User: A leucine sits on a helix among acidic residues in this target, a bacterial DUF86 domain-containing protein. The binder is a nanobody, numbered sequentially along its chain rather than by an antibody scheme.

Target sequence: MRDYKLYLSDILESAKKILDYTKNITYDEFMLDSKTIDAVVRNLEIIGEAANKIPEKITALYPEIPWRSMIGMRNLLVHEYFGVSIKIIWETIKRDIPDLIKKIENINL

Starting nanobody: QVQLQESGGGLVQAGGSLRLSCAASGNPDDLRVMGWYRQAPGKEREFVAAINTLGLTAYADSVKGRFTISRDNAKNTVYLQMNSLKPEDTAVYYCASRGREYWGQGTQVTVSS

Computed backbone of the complex, before any changes:
Amino acid sequence: MRDYKLYLSDILESAKKILDYTKNITYDEFMLDSKTIDAVVRNLEIIGEAANKIPEKITALYPEIPWRSMIGMRNLLVHEYFGVSIKIIWETIKRDIPDLIKKIENINL
Amino acid sequence: QVQLQESGGGLVQAGGSLRLSCAASGNPDDLRVMGWYRQAPGKEREFVAAINTLGLTAYADSVKGRFTISRDNAKNTVYLQMNSLKPEDTAVYYCASRGREYWGQGTQVTVSS
């Protein structure tokens, strides 16, 4: 079984990829860039999968990290992808992802 | 590396038209979404229009219905047809690729009243 720190590293890596893929673009440009949208969606799914594999005894130590939100976003994308607006994905990128990175980086990895 | 060269700017009367062109070269992945931004004196650059390789477009509300973006994929050239120009359209217009990562040198558009 993987060390939970490997799953935290996976979350951090995927979150940083999302920021790198979407730096310097606007929402209007994001909507036109299906390759970047697909890459972002894949990394959001990776984040949720990794979060779901971290034991509760570990997630309880870091209540400031939005574990349920990460898992919830992955579940929405898997089951209702075309029902999830591109705007919601964009807001996640701009509001939640930078905050997640800061919170994960505060963990001693 | 991406290179972008704008042309077609100038002085035009209010109500008139101009057509801007942007010749692009570089990695095709960096040219998937191309567009135009503009910057008026003392203001931040603002989004104007964008187009992808399939011809799908997006426009800022302030130009919708008056400006039309198009592209010629064979020539790697993007065009901005600007109709019904207003004095508030006066700005330096920048061709851009991959959002705001790559910029041209800009072309001045001045709309006189």

How do they meet?

Expert: Every structure and binding effect here is computed, not measured. That leucine, the target's Leu32, lies against the nanobody's CDR1 and CDR2 loops. Nearby on the target are the acidic Asp28, Glu29 and Asp33, along with Lys35, Thr36 and a loop carrying Asn24.

User: The first step makes two mutations in the nanobody's CDR2, Leu56 to Val and Thr57 to Val. Both original residues only graze target Leu32. Is the pair beneficial, detrimental or neutral?

Expert: Predicted to be detrimental, so the starting design remains the current lead. The variant has no reliable docked arrangement. Such faint contacts don't explain that, and neither mutation can be blamed individually.

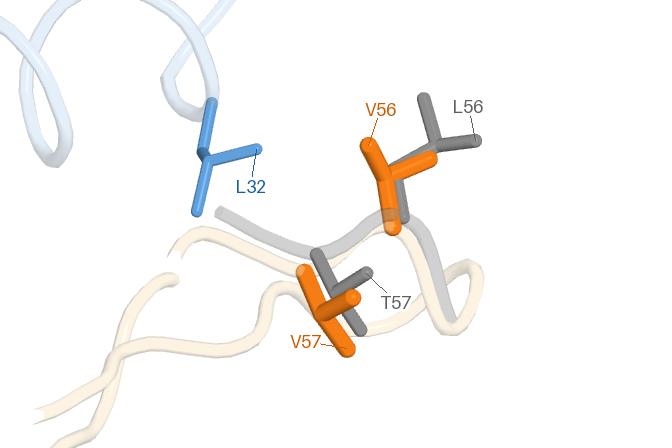
Leu56 to Val and Thr57 to Val near target Leu32, with old side chains gray, new ones orange and target residues blue. In every panel, a dashed line is a polar contact in that particular model; the discussion ignores those that don't recur across predictions.

User: In CDR3, Arg100 rests against target Asn24, and their backbones share a hydrogen bond. How does Arg100 to Ser affect affinity?

Expert: Predicted affinity decreases, and the complex becomes uncertain. Serine can make the same backbone bond, so the loss probably involves arginine's long side chain or its positive charge beside an acidic surface.

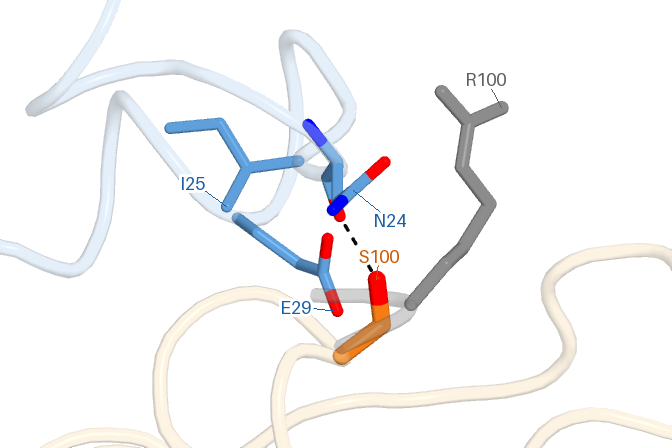
Arg100 to Ser, with target Asn24, Ile25 and Glu29.

User: Val33 in CDR1 nestles against target Glu29, Leu32 and Asp33. Suppose someone swaps Val33 to Gly. Is that an upgrade?

Expert: No, a predicted downgrade, without a dependable binding mode. Glycine has no side chain, so it likely leaves a gap over the leucine and loosens the loop.

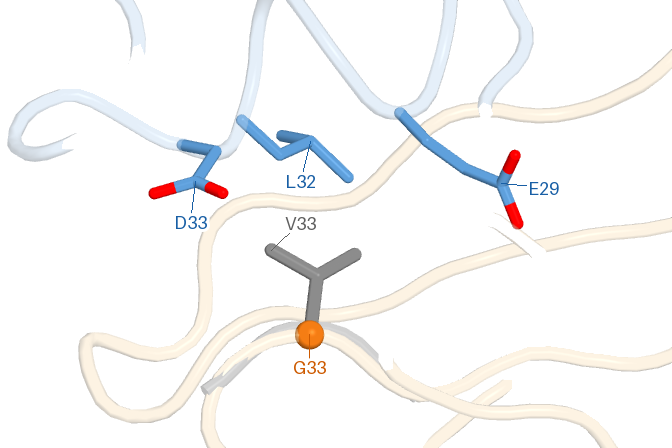
Val33 to Gly, overlaid on the earlier pose, with target Glu29, Leu32 and Asp33.

User: Arg100 to Tyr puts an aromatic ring at the position touching target Asn24. Is that an improvement or a regression against the current lead?

Expert: A predicted regression, with no convincing placement on the target. Neither a small nor a large neutral residue stands in for arginine, which suggests that its charge or flexible reach matters more than bulk.

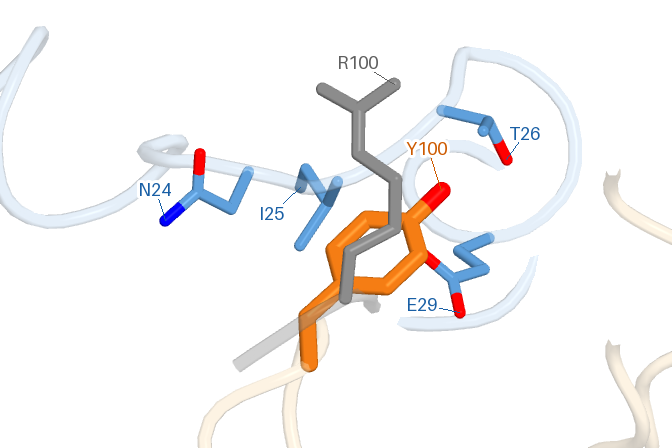
Arg100 to Tyr, with target Asn24, Ile25, Thr26 and Glu29.

User: The next step combines Ala58 to Phe in CDR2 with Arg100 to Gln. Ala58 sits against target Asp28, and Arg100 against Asn24. Which label fits?

Expert: Detrimental, by prediction, and the docking is unresolved. Glutamine also removes the positive charge, while phenylalanine may crowd Asp28. Either could be responsible.

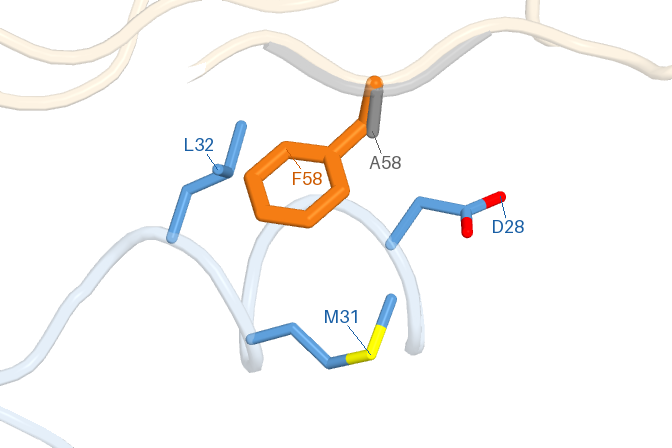
Ala58 to Phe, overlaid on the earlier pose, with target Asp28, Met31 and Leu32.

User: Val33 contacts target Glu29, Leu32 and Asp33, whereas Leu56 just brushes Leu32. What do Val33 to Ile and Leu56 to Gly together do to affinity?

Expert: Predicted affinity increases, and this becomes the current lead, carrying both mutations forward. Each position keeps the same partners. Isoleucine's extra carbon may fill the space over Leu32 more snugly, and glycine may ease the CDR2 turn, but their contributions can't be separated.

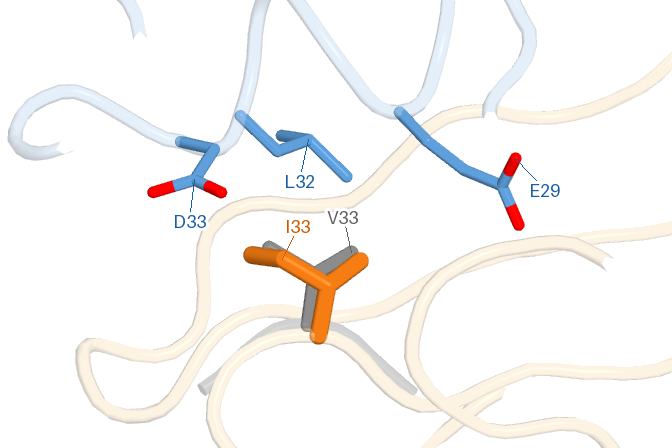
Val33 to Ile, with target Glu29, Leu32 and Asp33.

User: Ala50 and the new Gly56, both in CDR2, make only glancing contact with target Leu32. Would Ala50 to Tyr with Gly56 to Pro be an upgrade?

Expert: No, a large predicted downgrade, leaving no trustworthy pose. Tyrosine may be too big for the space, or proline may force an unsuitable backbone shape on the turn.

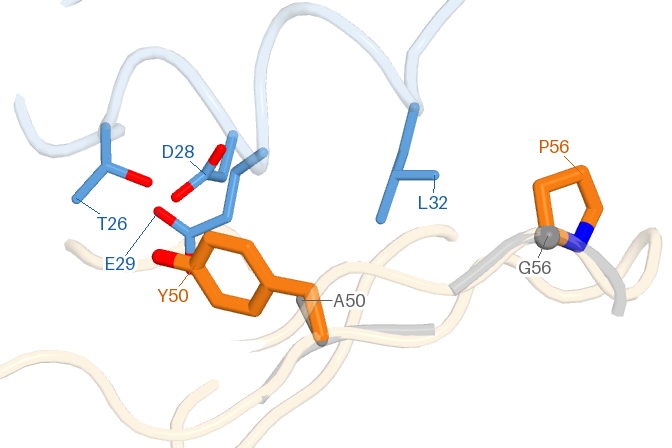
Ala50 to Tyr and Gly56 to Pro, overlaid on the earlier pose, with target Thr26, Asp28, Glu29 and Leu32.

User: Ser97 in CDR3 has no consistent contact with the target. Is Ser97 to Asn an improvement or a regression?

Expert: A predicted improvement, making this the current lead. Asn97 itself scarcely reaches target Glu29, but its neighbor Arg98 now forms a salt bridge with target Asp33, lies against Ile25 and hydrogen-bonds to the backbone of Tyr21. Meanwhile the nanobody's Ile33 and framework Tyr37 lose their contacts with Glu29, including a hydrogen bond from Tyr37. The benefit seems indirect, perhaps from CDR3 settling so that Arg98 can engage.

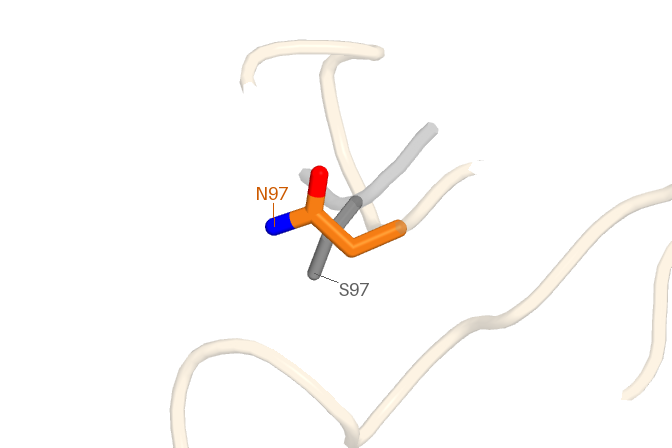
Ser97 to Asn, with no target residue close enough to be drawn.

User: The nanobody's Arg32, in CDR1, makes a salt bridge to target Asp33 and a hydrogen bond to Thr36, while leaning on the similarly charged Lys35. Thr57 skims Leu32. How would you label Arg32 to Trp with Thr57 to Phe?

Expert: Strongly detrimental in the prediction, with no settled complex. Tryptophan would remove any repulsion from Lys35, but also the salt bridge. That trade may be costly, though the added bulk at position 57 could contribute too.

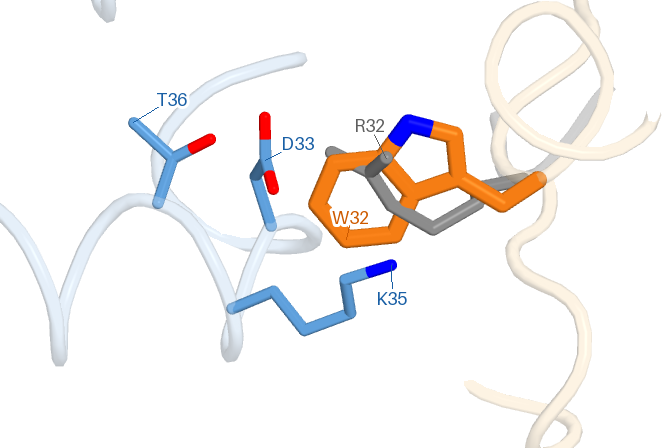
Arg32 to Trp, with target Asp33, Lys35 and Thr36.

User: Ile51 in CDR2 is at the very edge of contact with target Leu32. What is the effect of Ile51 to Val on affinity?

Expert: No discernible effect is predicted, so the current lead keeps Ile51. Valine touches Leu32 just as lightly and, being similarly branched and hydrophobic, probably supports the loop equally well.

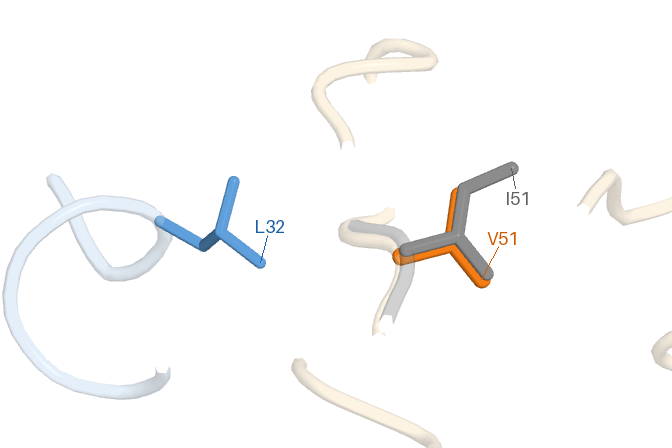
Ile51 to Val, with target Leu32.

User: Suppose someone tries Ala58 to Val, where the alanine meets target Asp28. An upgrade?

Expert: No, more of a wash by prediction, and Ala58 stays. Valine keeps the Asp28 contact and also reaches target Met31 and Leu32. There appears to be room for it, but touching more residues doesn't necessarily improve a design.

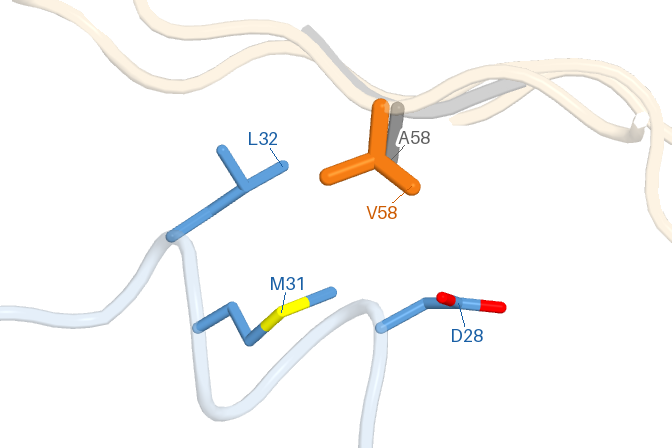
Ala58 to Val, with target Asp28, Met31 and Leu32.

User: Ile33 now presses on target Leu32 and Asp33, and Ile51 grazes Leu32. Are Ile33 to Gly and Ile51 to Gly together an improvement or a regression?

Expert: A large predicted regression, with no credible docking. Glycine at position 33 is unfavorable alone in the earlier step, so lost packing is a likely cause. Stripping Ile51 may also weaken the support under CDR2.

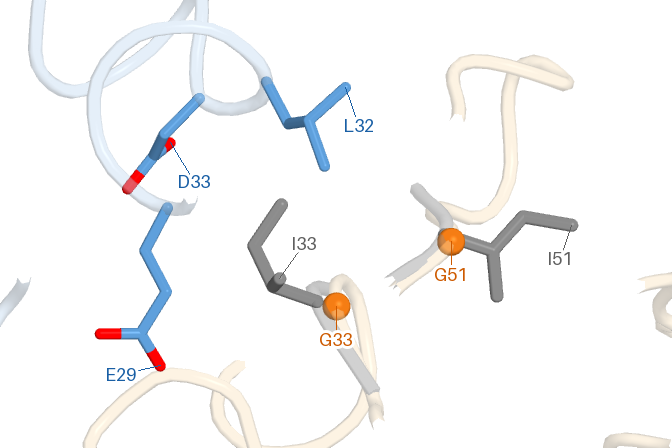
Ile33 to Gly and Ile51 to Gly, overlaid on the earlier pose, with target Glu29, Leu32 and Asp33.

User: Asn52 in CDR2 lies against target Leu32 and hydrogen-bonds to its backbone. Is Asn52 to Gly beneficial, detrimental or neutral?

Expert: Predicted to be strongly detrimental, and the binding mode becomes unclear. Asparagine's short amide seems well placed to cover the leucine while bonding to its main chain. Glycine has no side chain for either job.

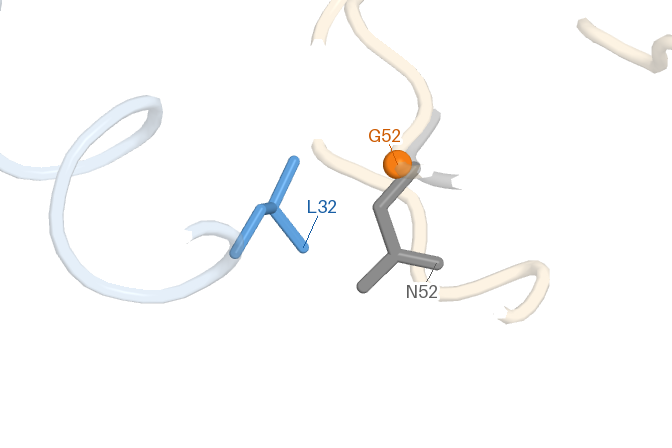
Asn52 to Gly, with target Leu32.

User: Arg98 in CDR3 pairs with target Asp33, rests on Ile25, and hydrogen-bonds to Thr36 and the Tyr21 backbone. How does Arg98 to Tyr change affinity?

Expert: Predicted affinity falls sharply, and no firm pose emerges. Arginine offers a hydrocarbon stem for packing and a charged tip that donates several hydrogen bonds. A rigid, neutral tyrosine probably can't serve all those partners.

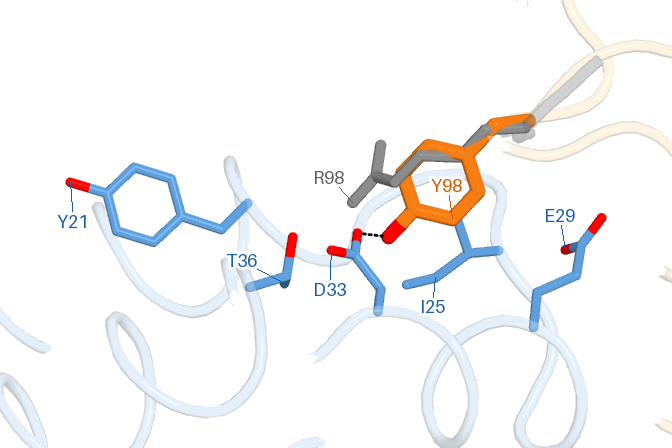
Arg98 to Tyr, with target Tyr21, Ile25, Glu29, Asp33 and Thr36.

User: Ala50 still has only a slight touch on target Leu32. Would swapping Ala50 to Ile be an upgrade?

Expert: Yes, a predicted upgrade, and Ile50 joins the current lead. It fits against target Asp28, Glu29 and Leu32, probably filling space that alanine leaves empty. Even acidic residues have carbon portions to pack against. The earlier tyrosine may overfill this space, though its accompanying proline clouds the comparison.

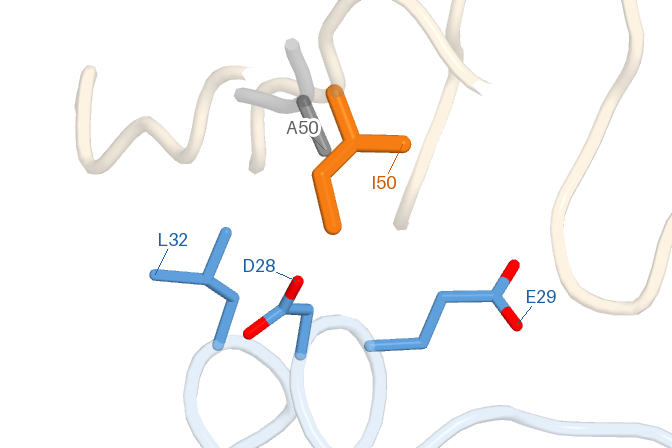
Ala50 to Ile, with target Asp28, Glu29 and Leu32.

User: Ile33 to Val and Gly56 to Leu restore two starting residues. Ile33 covers target Leu32 and Asp33, and Gly56 hardly meets Leu32. Improvement or regression?

Expert: A large predicted regression. Both positions keep their partners, although the nanobody's Ala58 loses contact with target Asp28, perhaps through a shift in CDR2. The Ile33 and Gly56 pair evidently still matters in the model, but which one matters more remains open.

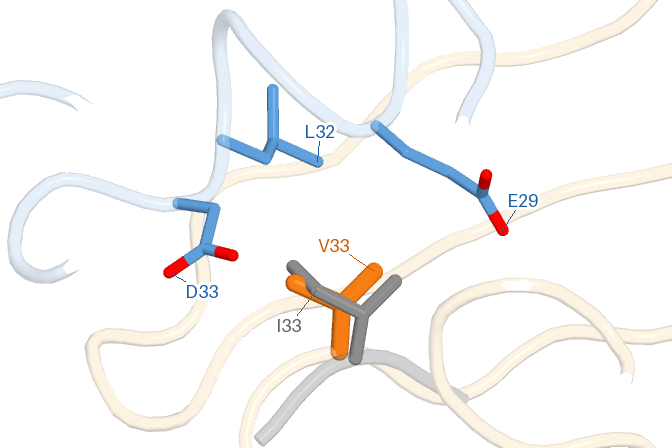
Ile33 to Val, with target Glu29, Leu32 and Asp33.

User: The nanobody's Arg32 engages target Asp33, Lys35 and Thr36, and Asn52 holds Leu32 and its backbone. Which label suits Arg32 to Lys with Asn52 to Thr?

Expert: Strongly detrimental, as predicted here, with no reliable arrangement on the target. Lysine keeps the charge but lacks arginine's broad hydrogen-bonding tip, and threonine is shorter than asparagine. These contacts may need precise geometry, though either mutation could account for the loss.

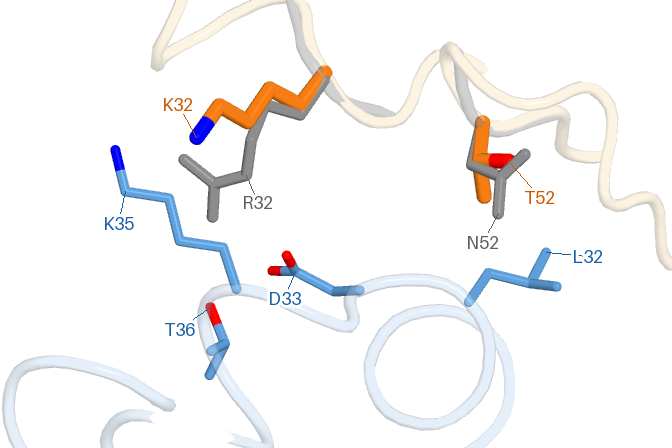
Arg32 to Lys and Asn52 to Thr, overlaid on the earlier pose, with target Leu32, Asp33, Lys35 and Thr36.

User: Which design comes out best overall?

Expert: The one carrying Val33 to Ile, Ala50 to Ile, Leu56 to Gly and Ser97 to Asn. It is predicted to bind far better than the starting nanobody, with moderate confidence in the modelled interface.

Final sequence: QVQLQESGGGLVQAGGSLRLSCAASGNPDDLRIMGWYRQAPGKEREFVAIINTLGGTAYADSVKGRFTISRDNAKNTVYLQMNSLKPEDTAVYYCANRGREYWGQGTQVTVSS

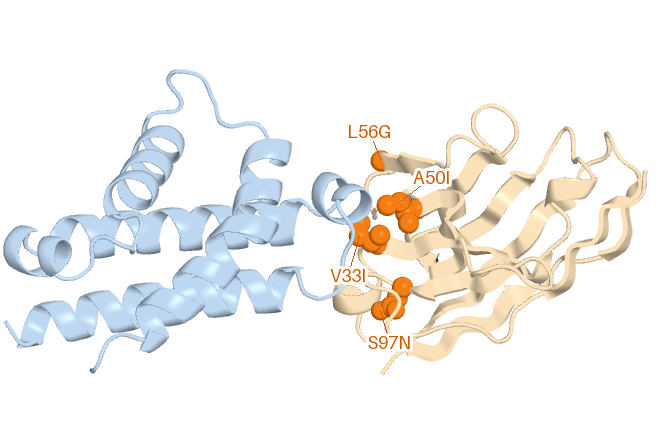
The whole final complex, with the target pale blue, the binder pale orange and side chains that differ from the start as orange spheres.

User: So what does this target want from a binder?

Expert: The predictions favor medium-sized hydrophobic side chains around target Leu32, supplied by the nanobody's Ile33 and Ile50, with Asn52 bonding to the leucine's backbone. Around that center they favor arginines facing the acidic residues: Arg32 and Arg98 pair with target Asp33, and in the final model Arg100 pairs with Glu29 while bonding to the Asn24 backbone. The nanobody's Asp29 complements target Lys35, though no step tests it.

Residues with little direct contact count too: the predictions favor Asn97, and Gly56 in combination with Ile33. Positions 51 and 58 tolerate valine without gain.

They disfavor glycine at 33 or 52 and the neutral replacements tried for Arg98 and Arg100. Replacing Arg32 or adding aromatic bulk at 50, 57 or 58 also looks risky, although each of those changes is seen only alongside another mutation.